# Nanobody substitutions against a DUF4440 domain-containing protein

The target was a DUF4440 domain-containing protein from Actinomycetes.

Target sequence: MTTNLESDQAAVSAVPGQIVAAWAEQDGDAFARTFTPDGTMILPGVYRKGQDEIRTYMTAAFAGTLAHTRVTGAPIDLRFLTPDCALVITKGGVLAPGETEVPAERAIRATWVVVRRDDGWRLAAYQNSPVTEP

Starting nanobody, numbered sequentially along the chain: QVQLQESGGGLVQAGGSLRLSCAASGNTANILIMGWYRQAPGKEREFVASIWGEVVTLYADSVKGRFTISRDNAKNTVYLQMNSLKPEDTAVYYCAVLAFDPRRPGSYTRYWGQGTQVTVSS

This is the structural model for those sequences.
């Protein structure tokens, strides 16, 4: 079956939006469901594998250090590595309560590996890095 | 709902240029992708170009290198610069936007403009 690249681009672009929405709701379950069952999340000092570990980590974070925060990410690149695997690059970061822009010292770039599954495109791997050197 | 207003179509000689504009209004907060499609007489509507954010572009093979899509997110406006136009570019050009519904994962809605005629004479 021939894939429709235009519709695949649309579906892939929605995945970061789902993460932003889950974060805005401080919803660790919704956040984790964006990932594949064996998906991985890498943040500075953090590695979690699978939806259960990701949900547990994010639920605790939303109750603590990430409470009342939001996250942003503007796309800067999209490449389809295969018809079923896309690589998205974003720039953004975490907004503290009341912030409208991410301060330069906290800006991140992120790689999103998004894969086609029977139930839609899902996040197989997420990893970010600070824009500025530590 | 999102409303789309296209402008910039017209008649041009082969080898010439046109710039199309499309402004989005209404409930624009969740617009992800803006783009252009075209439909020539007797043919199906076909994809021309899209832009996600302000920099991530996709083009149909038939227009690569000749057309450039751009977007001003502050104005919710997408542009299509069409250079080196050929008679086969003659069509009605439609603006389209894709808006995401964050409450329903995987759900998005496509909105269409009314179209603007582009005619390229030999």
């Amino acid at each position: 079956m021939t894939t429709n690249l235009e519709s695949d681009q649309a579906a892939v672009s929605a995945v970061p939006g789902q993460i932003v929405a889950a974060w805005a709701e401080q919803d660790g379950d919704a956040f984790a469901r964006t990932f594949t069952p064996d998906g991985t999340m890498i943040l500075p000092g953090v590695y979690r594998k699978g939806q259960d570990e990701i949900r547990t980590y994010m639920t605790a974070a939303f109750a603590g250090t990430l409470a009342h925060t939001r996250v942003t990410g503007a796309p800067i690149d999209l490449r389809f590595l295969t018809p079923d695997c896309a690589l998205v690059i974003t720039k953004g970061g975490v907004l503290a309560p009341g912030e409208t822009e991410v301060p330069a010292e906290r800006a991140i770039r992120a790689t999103w590996v998004v894969v086609r599954r029977d139930d839609g495109w899902r996040l197989a791997a997420y990893q970010n890095s600070p824009v500025t050197e530590p | 709902q999102v409303q789309l207003q296209e402008s910039g179509g017209g008649l041009v000689q082969a080898g010439g240029s046109l710039r199309l504009s499309c402004a989005a209004s209404g409930n624009t907060a969740n617009i992800l992708i803006m783009g252009w499609y075209r439909q020539a007489p007797g043919k199906e509507r076909e994809f021309v170009a899209s832009i996600w954010g302000e920099v991530v572009t996709l083009y149909a093979d038939s227009v690569k290198g000749r057309f450039t899509i751009s977007r001003d997110n502050a104005k919710n406006t997408v542009y299509l610069q069409m250079n080196s136009l050929k008679p086969e570019d003659t069509a009605v050009y439609y603006c389209a936007v894709l808006a995401f519904d964050p409450r329903r994962p995987g759900s998005y809605t496509r909105y269409w403009g009314q179209g603007t005629q582009v005619t390229v004479s030999s």

All structures and binding outcomes here came from computational prediction, not from experiment.

## Valine 56 to aspartate

Changing the binder's valine 56 to aspartate was predicted to weaken binding greatly. In CDR2, Val56 had rested against the target's strand residues Pro75, Ile76, Asp77 and Leu78. The candidate could not be placed reliably, perhaps because a carboxylate is costly to bury in this mostly nonpolar patch and could repel Asp77.

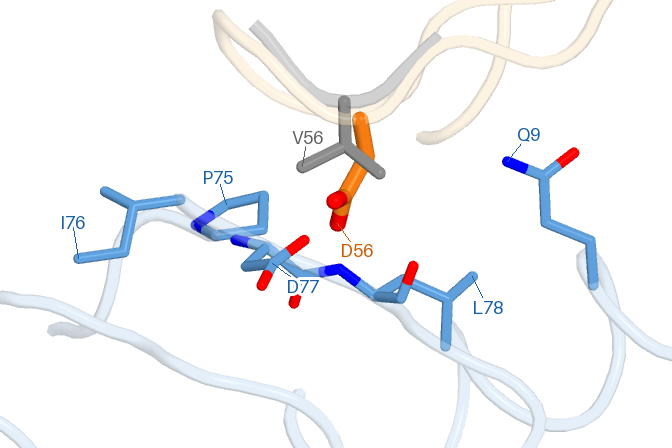
Valine 56 (gray) to aspartate (orange), overlaid on the baseline pose beside target Pro75 through Leu78 (blue). Only one of the repeated predictions is pictured each time, with dashes for its possible hydrogen bonds; the text counts only contacts that most of the models share.

## Valine 55 to proline and proline 105 to glutamate

Substituting valine 55 to proline and proline 105 to glutamate was strongly disfavored by the calculation. The binder's Val55 had touched target Ile76, while Pro105 in CDR3 had no lasting contact. No dependable complex emerged. Either substitution could have altered a loop's shape, and their effects could not be separated.

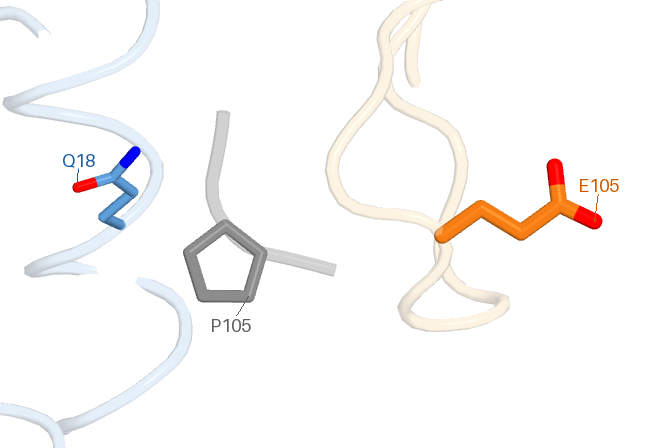
Proline 105 to glutamate, overlaid on the baseline pose near target Gln18.

## Arginine 110 to leucine

With arginine 110 changed to leucine, predicted affinity was far lower. This CDR3 arginine had formed a salt bridge with the target's helical Glu6. Leucine cannot pair with a carboxylate, and the binding pose became uncertain, suggesting that the charge pair anchored the nanobody.

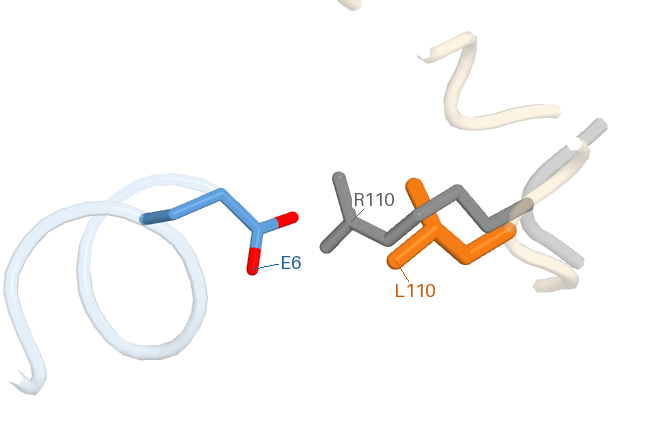
Arginine 110 to leucine, shown with target Glu6.

## Proline 105 to valine

Changing proline 105 to valine left predicted affinity about the same. Valine reached the target's helical Gln18, where proline had made no steady contact, but this brought no evident benefit. The starting design remained the baseline.

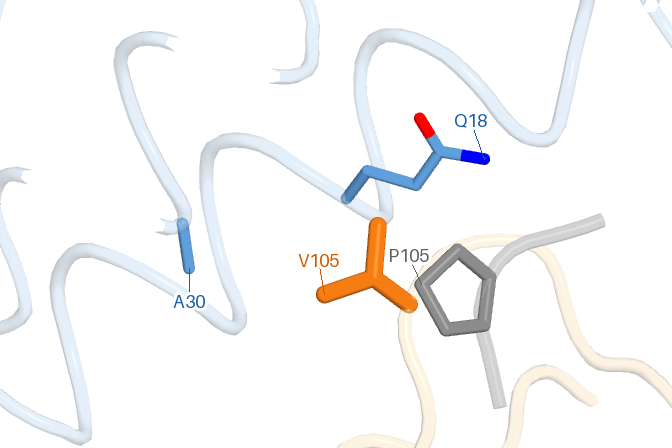
Proline 105 to valine, shown with target Gln18 and Ala30.

## Valine 55 to methionine

The valine 55 to methionine candidate performed much like the baseline in silico and was not kept. Both side chains leaned on target Ile76, so the longer, flexible methionine apparently fitted without finding another partner.

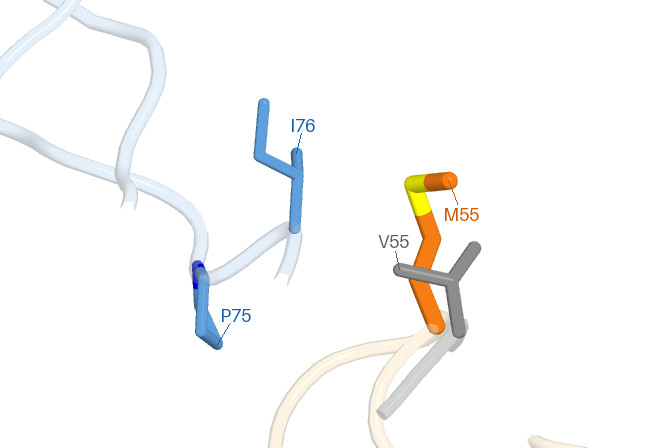
Valine 55 to methionine, shown with target Pro75 and Ile76.

## Valine 56 to isoleucine and tyrosine 108 to phenylalanine

Together, valine 56 to isoleucine and tyrosine 108 to phenylalanine were predicted to tighten binding, and this candidate became the baseline. Ile56 kept valine's contacts with target Pro75 through Leu78, and its extra carbon may have filled the patch more fully. In CDR3, Phe108 lay against the target's helical Ala14, whereas tyrosine had lacked a steady partner. Either substitution, or both, could have supplied the gain.

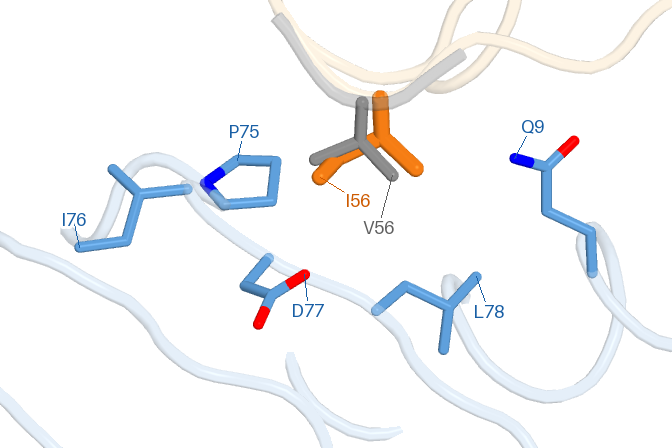
Valine 56 to isoleucine, shown with target Gln9 and Pro75 through Leu78.

## Valine 55 to tryptophan

Changing valine 55 to tryptophan was expected to reduce affinity. The contact with target Ile76 disappeared, and the indole only grazed Pro75. A large, rigid ring seemed unable to settle where valine and methionine had.

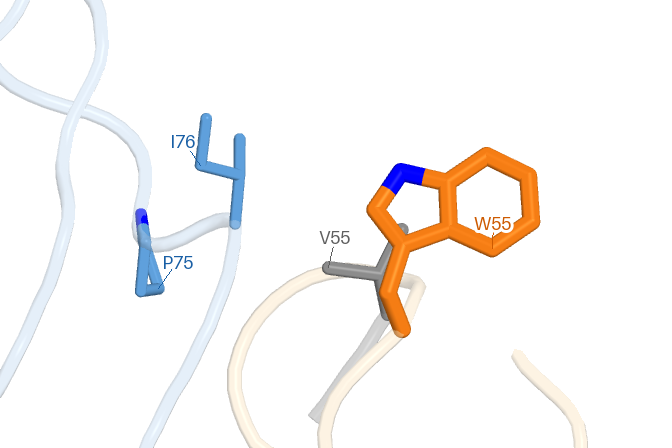
Valine 55 to tryptophan, shown with target Pro75 and Ile76.

## Isoleucine 56 to phenylalanine

The isoleucine 56 to phenylalanine candidate underperformed badly in silico. Isoleucine had fitted against target Pro75 through Leu78, but phenylalanine yielded no reliable pose. Alongside the aspartate result, this suggested that the site needed a side chain both nonpolar and compact.

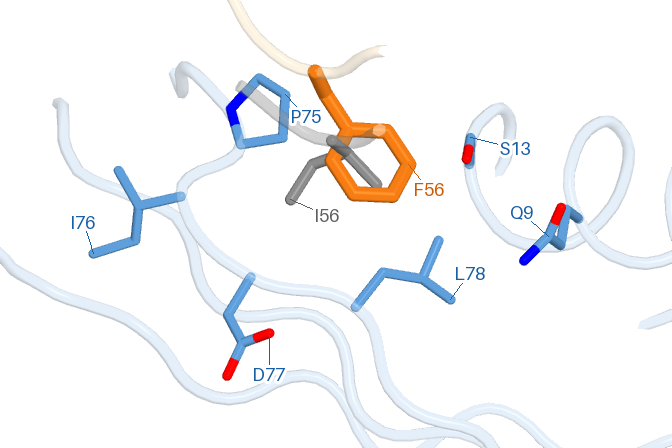
Isoleucine 56 to phenylalanine, shown with target Gln9, Ser13 and Pro75 through Leu78.

## Glycine 53 to tryptophan

Predicted affinity fell sharply when glycine 53 was changed to tryptophan. This CDR2 glycine had just brushed target Pro75, and the substitution left the complex poorly defined. There may have been no room for a bulky side chain, or the loop may have needed backbone angles that glycine adopts most easily.

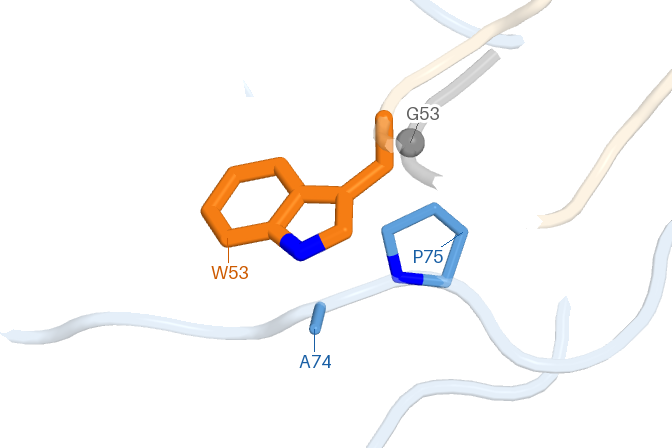
Glycine 53 to tryptophan, shown with target Ala74 and Pro75.

## Leucine 58 to tyrosine and leucine 98 to lysine

Combining leucine 58 to tyrosine with leucine 98 to lysine was disfavored by the calculation. In CDR2, Tyr58 retained leucine's contacts with the target's helical Leu5, Glu6 and Gln9. In CDR3, Lys98 still met target Ala10. Both substitutions added polar groups, but the unchanged contacts did not explain the loss or reveal which was responsible.

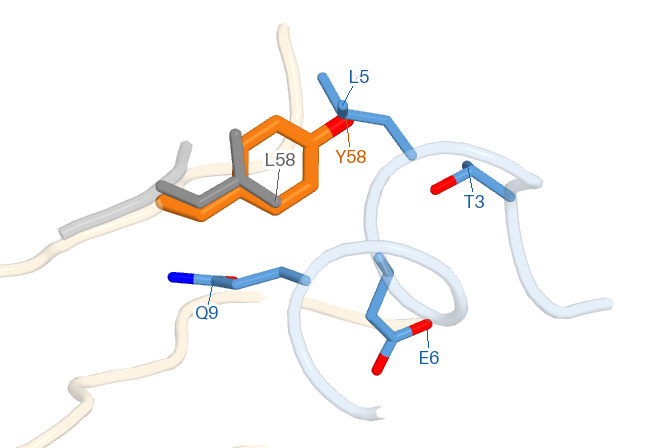
Leucine 58 to tyrosine, shown with target Thr3, Leu5, Glu6 and Gln9.

## Glycine 53 to leucine

The glycine 53 to leucine candidate was predicted to bind far more weakly. Glycine's light touch on target Pro75 again gave way to an uncertain pose. Leucine is smaller and more flexible than tryptophan, which strengthened the inference that this position needed glycine's size or backbone freedom.

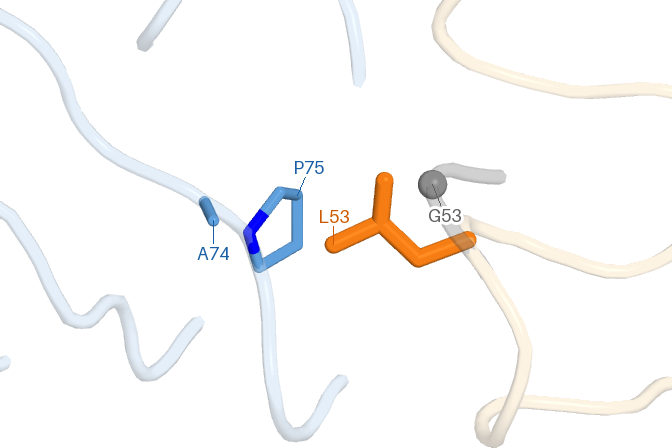
Glycine 53 to leucine, shown with target Ala74 and Pro75.

## Isoleucine 33 to histidine and tryptophan 52 to serine

Changing isoleucine 33 to histidine and tryptophan 52 to serine was expected to reduce affinity severely. The binder's Ile33, in CDR1, had lain against target Gln9, Ala10 and Ser13. Its Trp52, in CDR2, had spanned the target's helix at Ser13 and Pro16 and its strands at Pro75, Leu78 and Val88. No trustworthy pose remained. Losing so much nonpolar surface was a plausible cause, though neither substitution was tested alone.

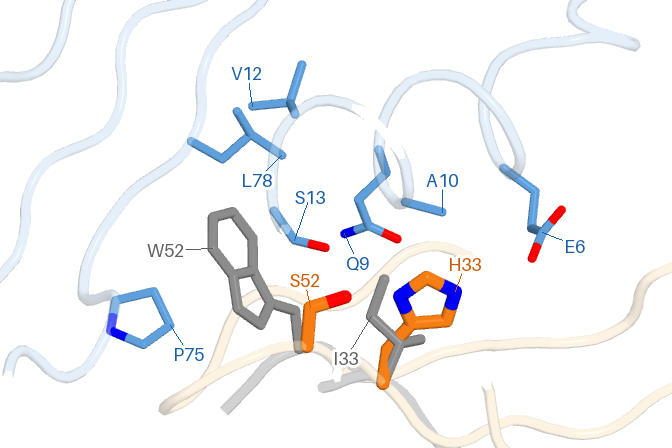
Tryptophan 52 to serine and isoleucine 33 to histidine, overlaid on the baseline pose near target Gln9, Ala10, Ser13, Pro75 and Leu78.

## Phenylalanine 108 to valine

The phenylalanine 108 to valine candidate outperformed the baseline in silico and replaced it. Phenylalanine had pressed against target Ala14, while valine scarcely reached it, so added contact could not explain the gain. The smaller side chain may have let CDR3 sit more comfortably, and the aromatic contact was evidently dispensable.

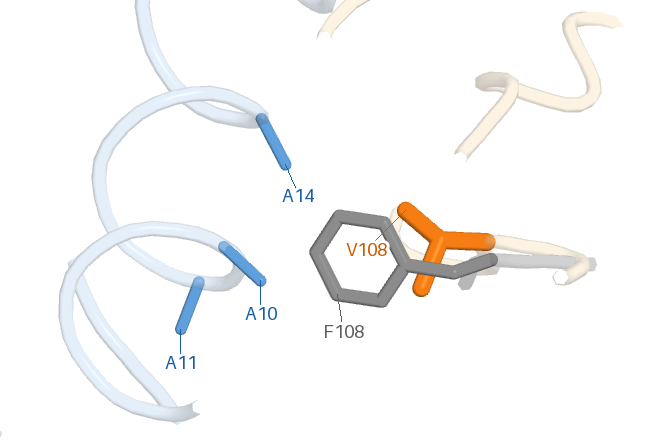
Phenylalanine 108 to valine, shown with target Ala10, Ala11 and Ala14.

## Leucine 58 to tyrosine

Made alone on the new baseline, leucine 58 to tyrosine lowered predicted affinity. Leucine had touched target Leu5 and Glu6, but tyrosine kept only Glu6, and the binder's Trp52 lost a contact with target Val12. The ring probably suited this stretch of helix less well. It may also have contributed to the earlier paired loss, leaving the effect of Lys98 unresolved.

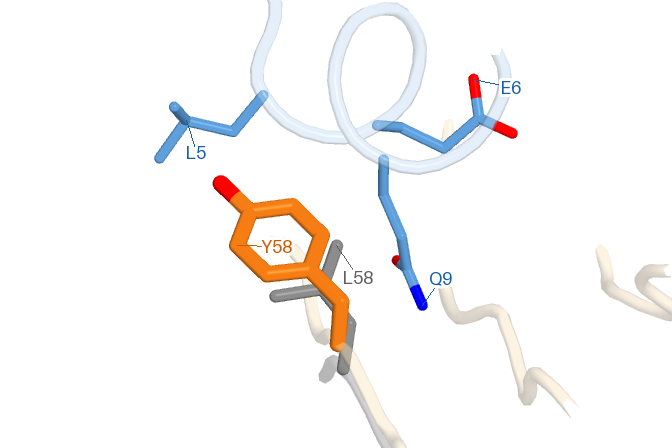
Leucine 58 to tyrosine, shown with target Leu5, Glu6 and Gln9.

## Glycine 106 to leucine

With glycine 106 changed to leucine, the nanobody was predicted to bind more tightly, and the substitution was kept. This CDR3 glycine had only skimmed target Gln18. Leucine nestled against Val15 and Gln18 on the helix and Arg122 on a strand, while its backbone hydrogen-bonded to Gln18. The binder's Phe100 also gained contact with target Ala14, although Ile33 lost target Ala10. Leucine likely covered an unused surface and helped seat the loop.

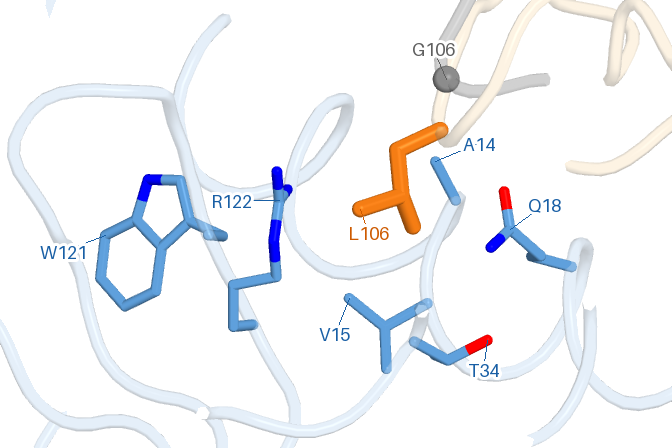
Glycine 106 to leucine, shown with target Val15, Gln18 and Arg122.

## The resulting nanobody

The glycine 106 to leucine candidate was the best overall, with a confidently modelled interface and far higher predicted affinity than the start. It carried three net substitutions: valine 56 to isoleucine, glycine 106 to leucine and tyrosine 108 to valine.

Final sequence: QVQLQESGGGLVQAGGSLRLSCAASGNTANILIMGWYRQAPGKEREFVASIWGEVITLYADSVKGRFTISRDNAKNTVYLQMNSLKPEDTAVYYCAVLAFDPRRPLSVTRYWGQGTQVTVSS

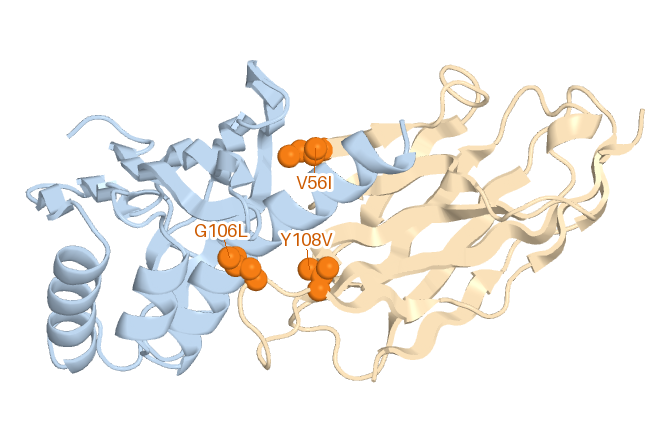
The final complex, with the target pale blue, the binder pale orange and side chains differing from the start as orange spheres.

## What the predictions favored

The predictions favored nonpolar packing across the target's helix and strands, with polar anchors on the helix. Target Glu6 was best served by the binder's positively charged Arg110 and also hydrogen-bonded to framework Tyr37, while target Gln9 hydrogen-bonded to the binder's Ser50. The binder's Trp52 bridged helix and strands, and its Ile33, Leu98 and Phe100 lined the helix, although their individual contributions were not isolated.

Elsewhere on the binder, the calculations preferred a compact, branched hydrophobe at 56 against target Pro75 through Leu78, leucine at 58 beside target Leu5, and leucine at 106 against target Val15, Gln18 and Arg122. Valine was preferred to phenylalanine at 108, and either valine or methionine suited 55. The predictions argued against removing the charge at 110, putting aspartate at 56, replacing Gly53 with a bulky residue, or introducing aromatic rings at 55, 56 or 58.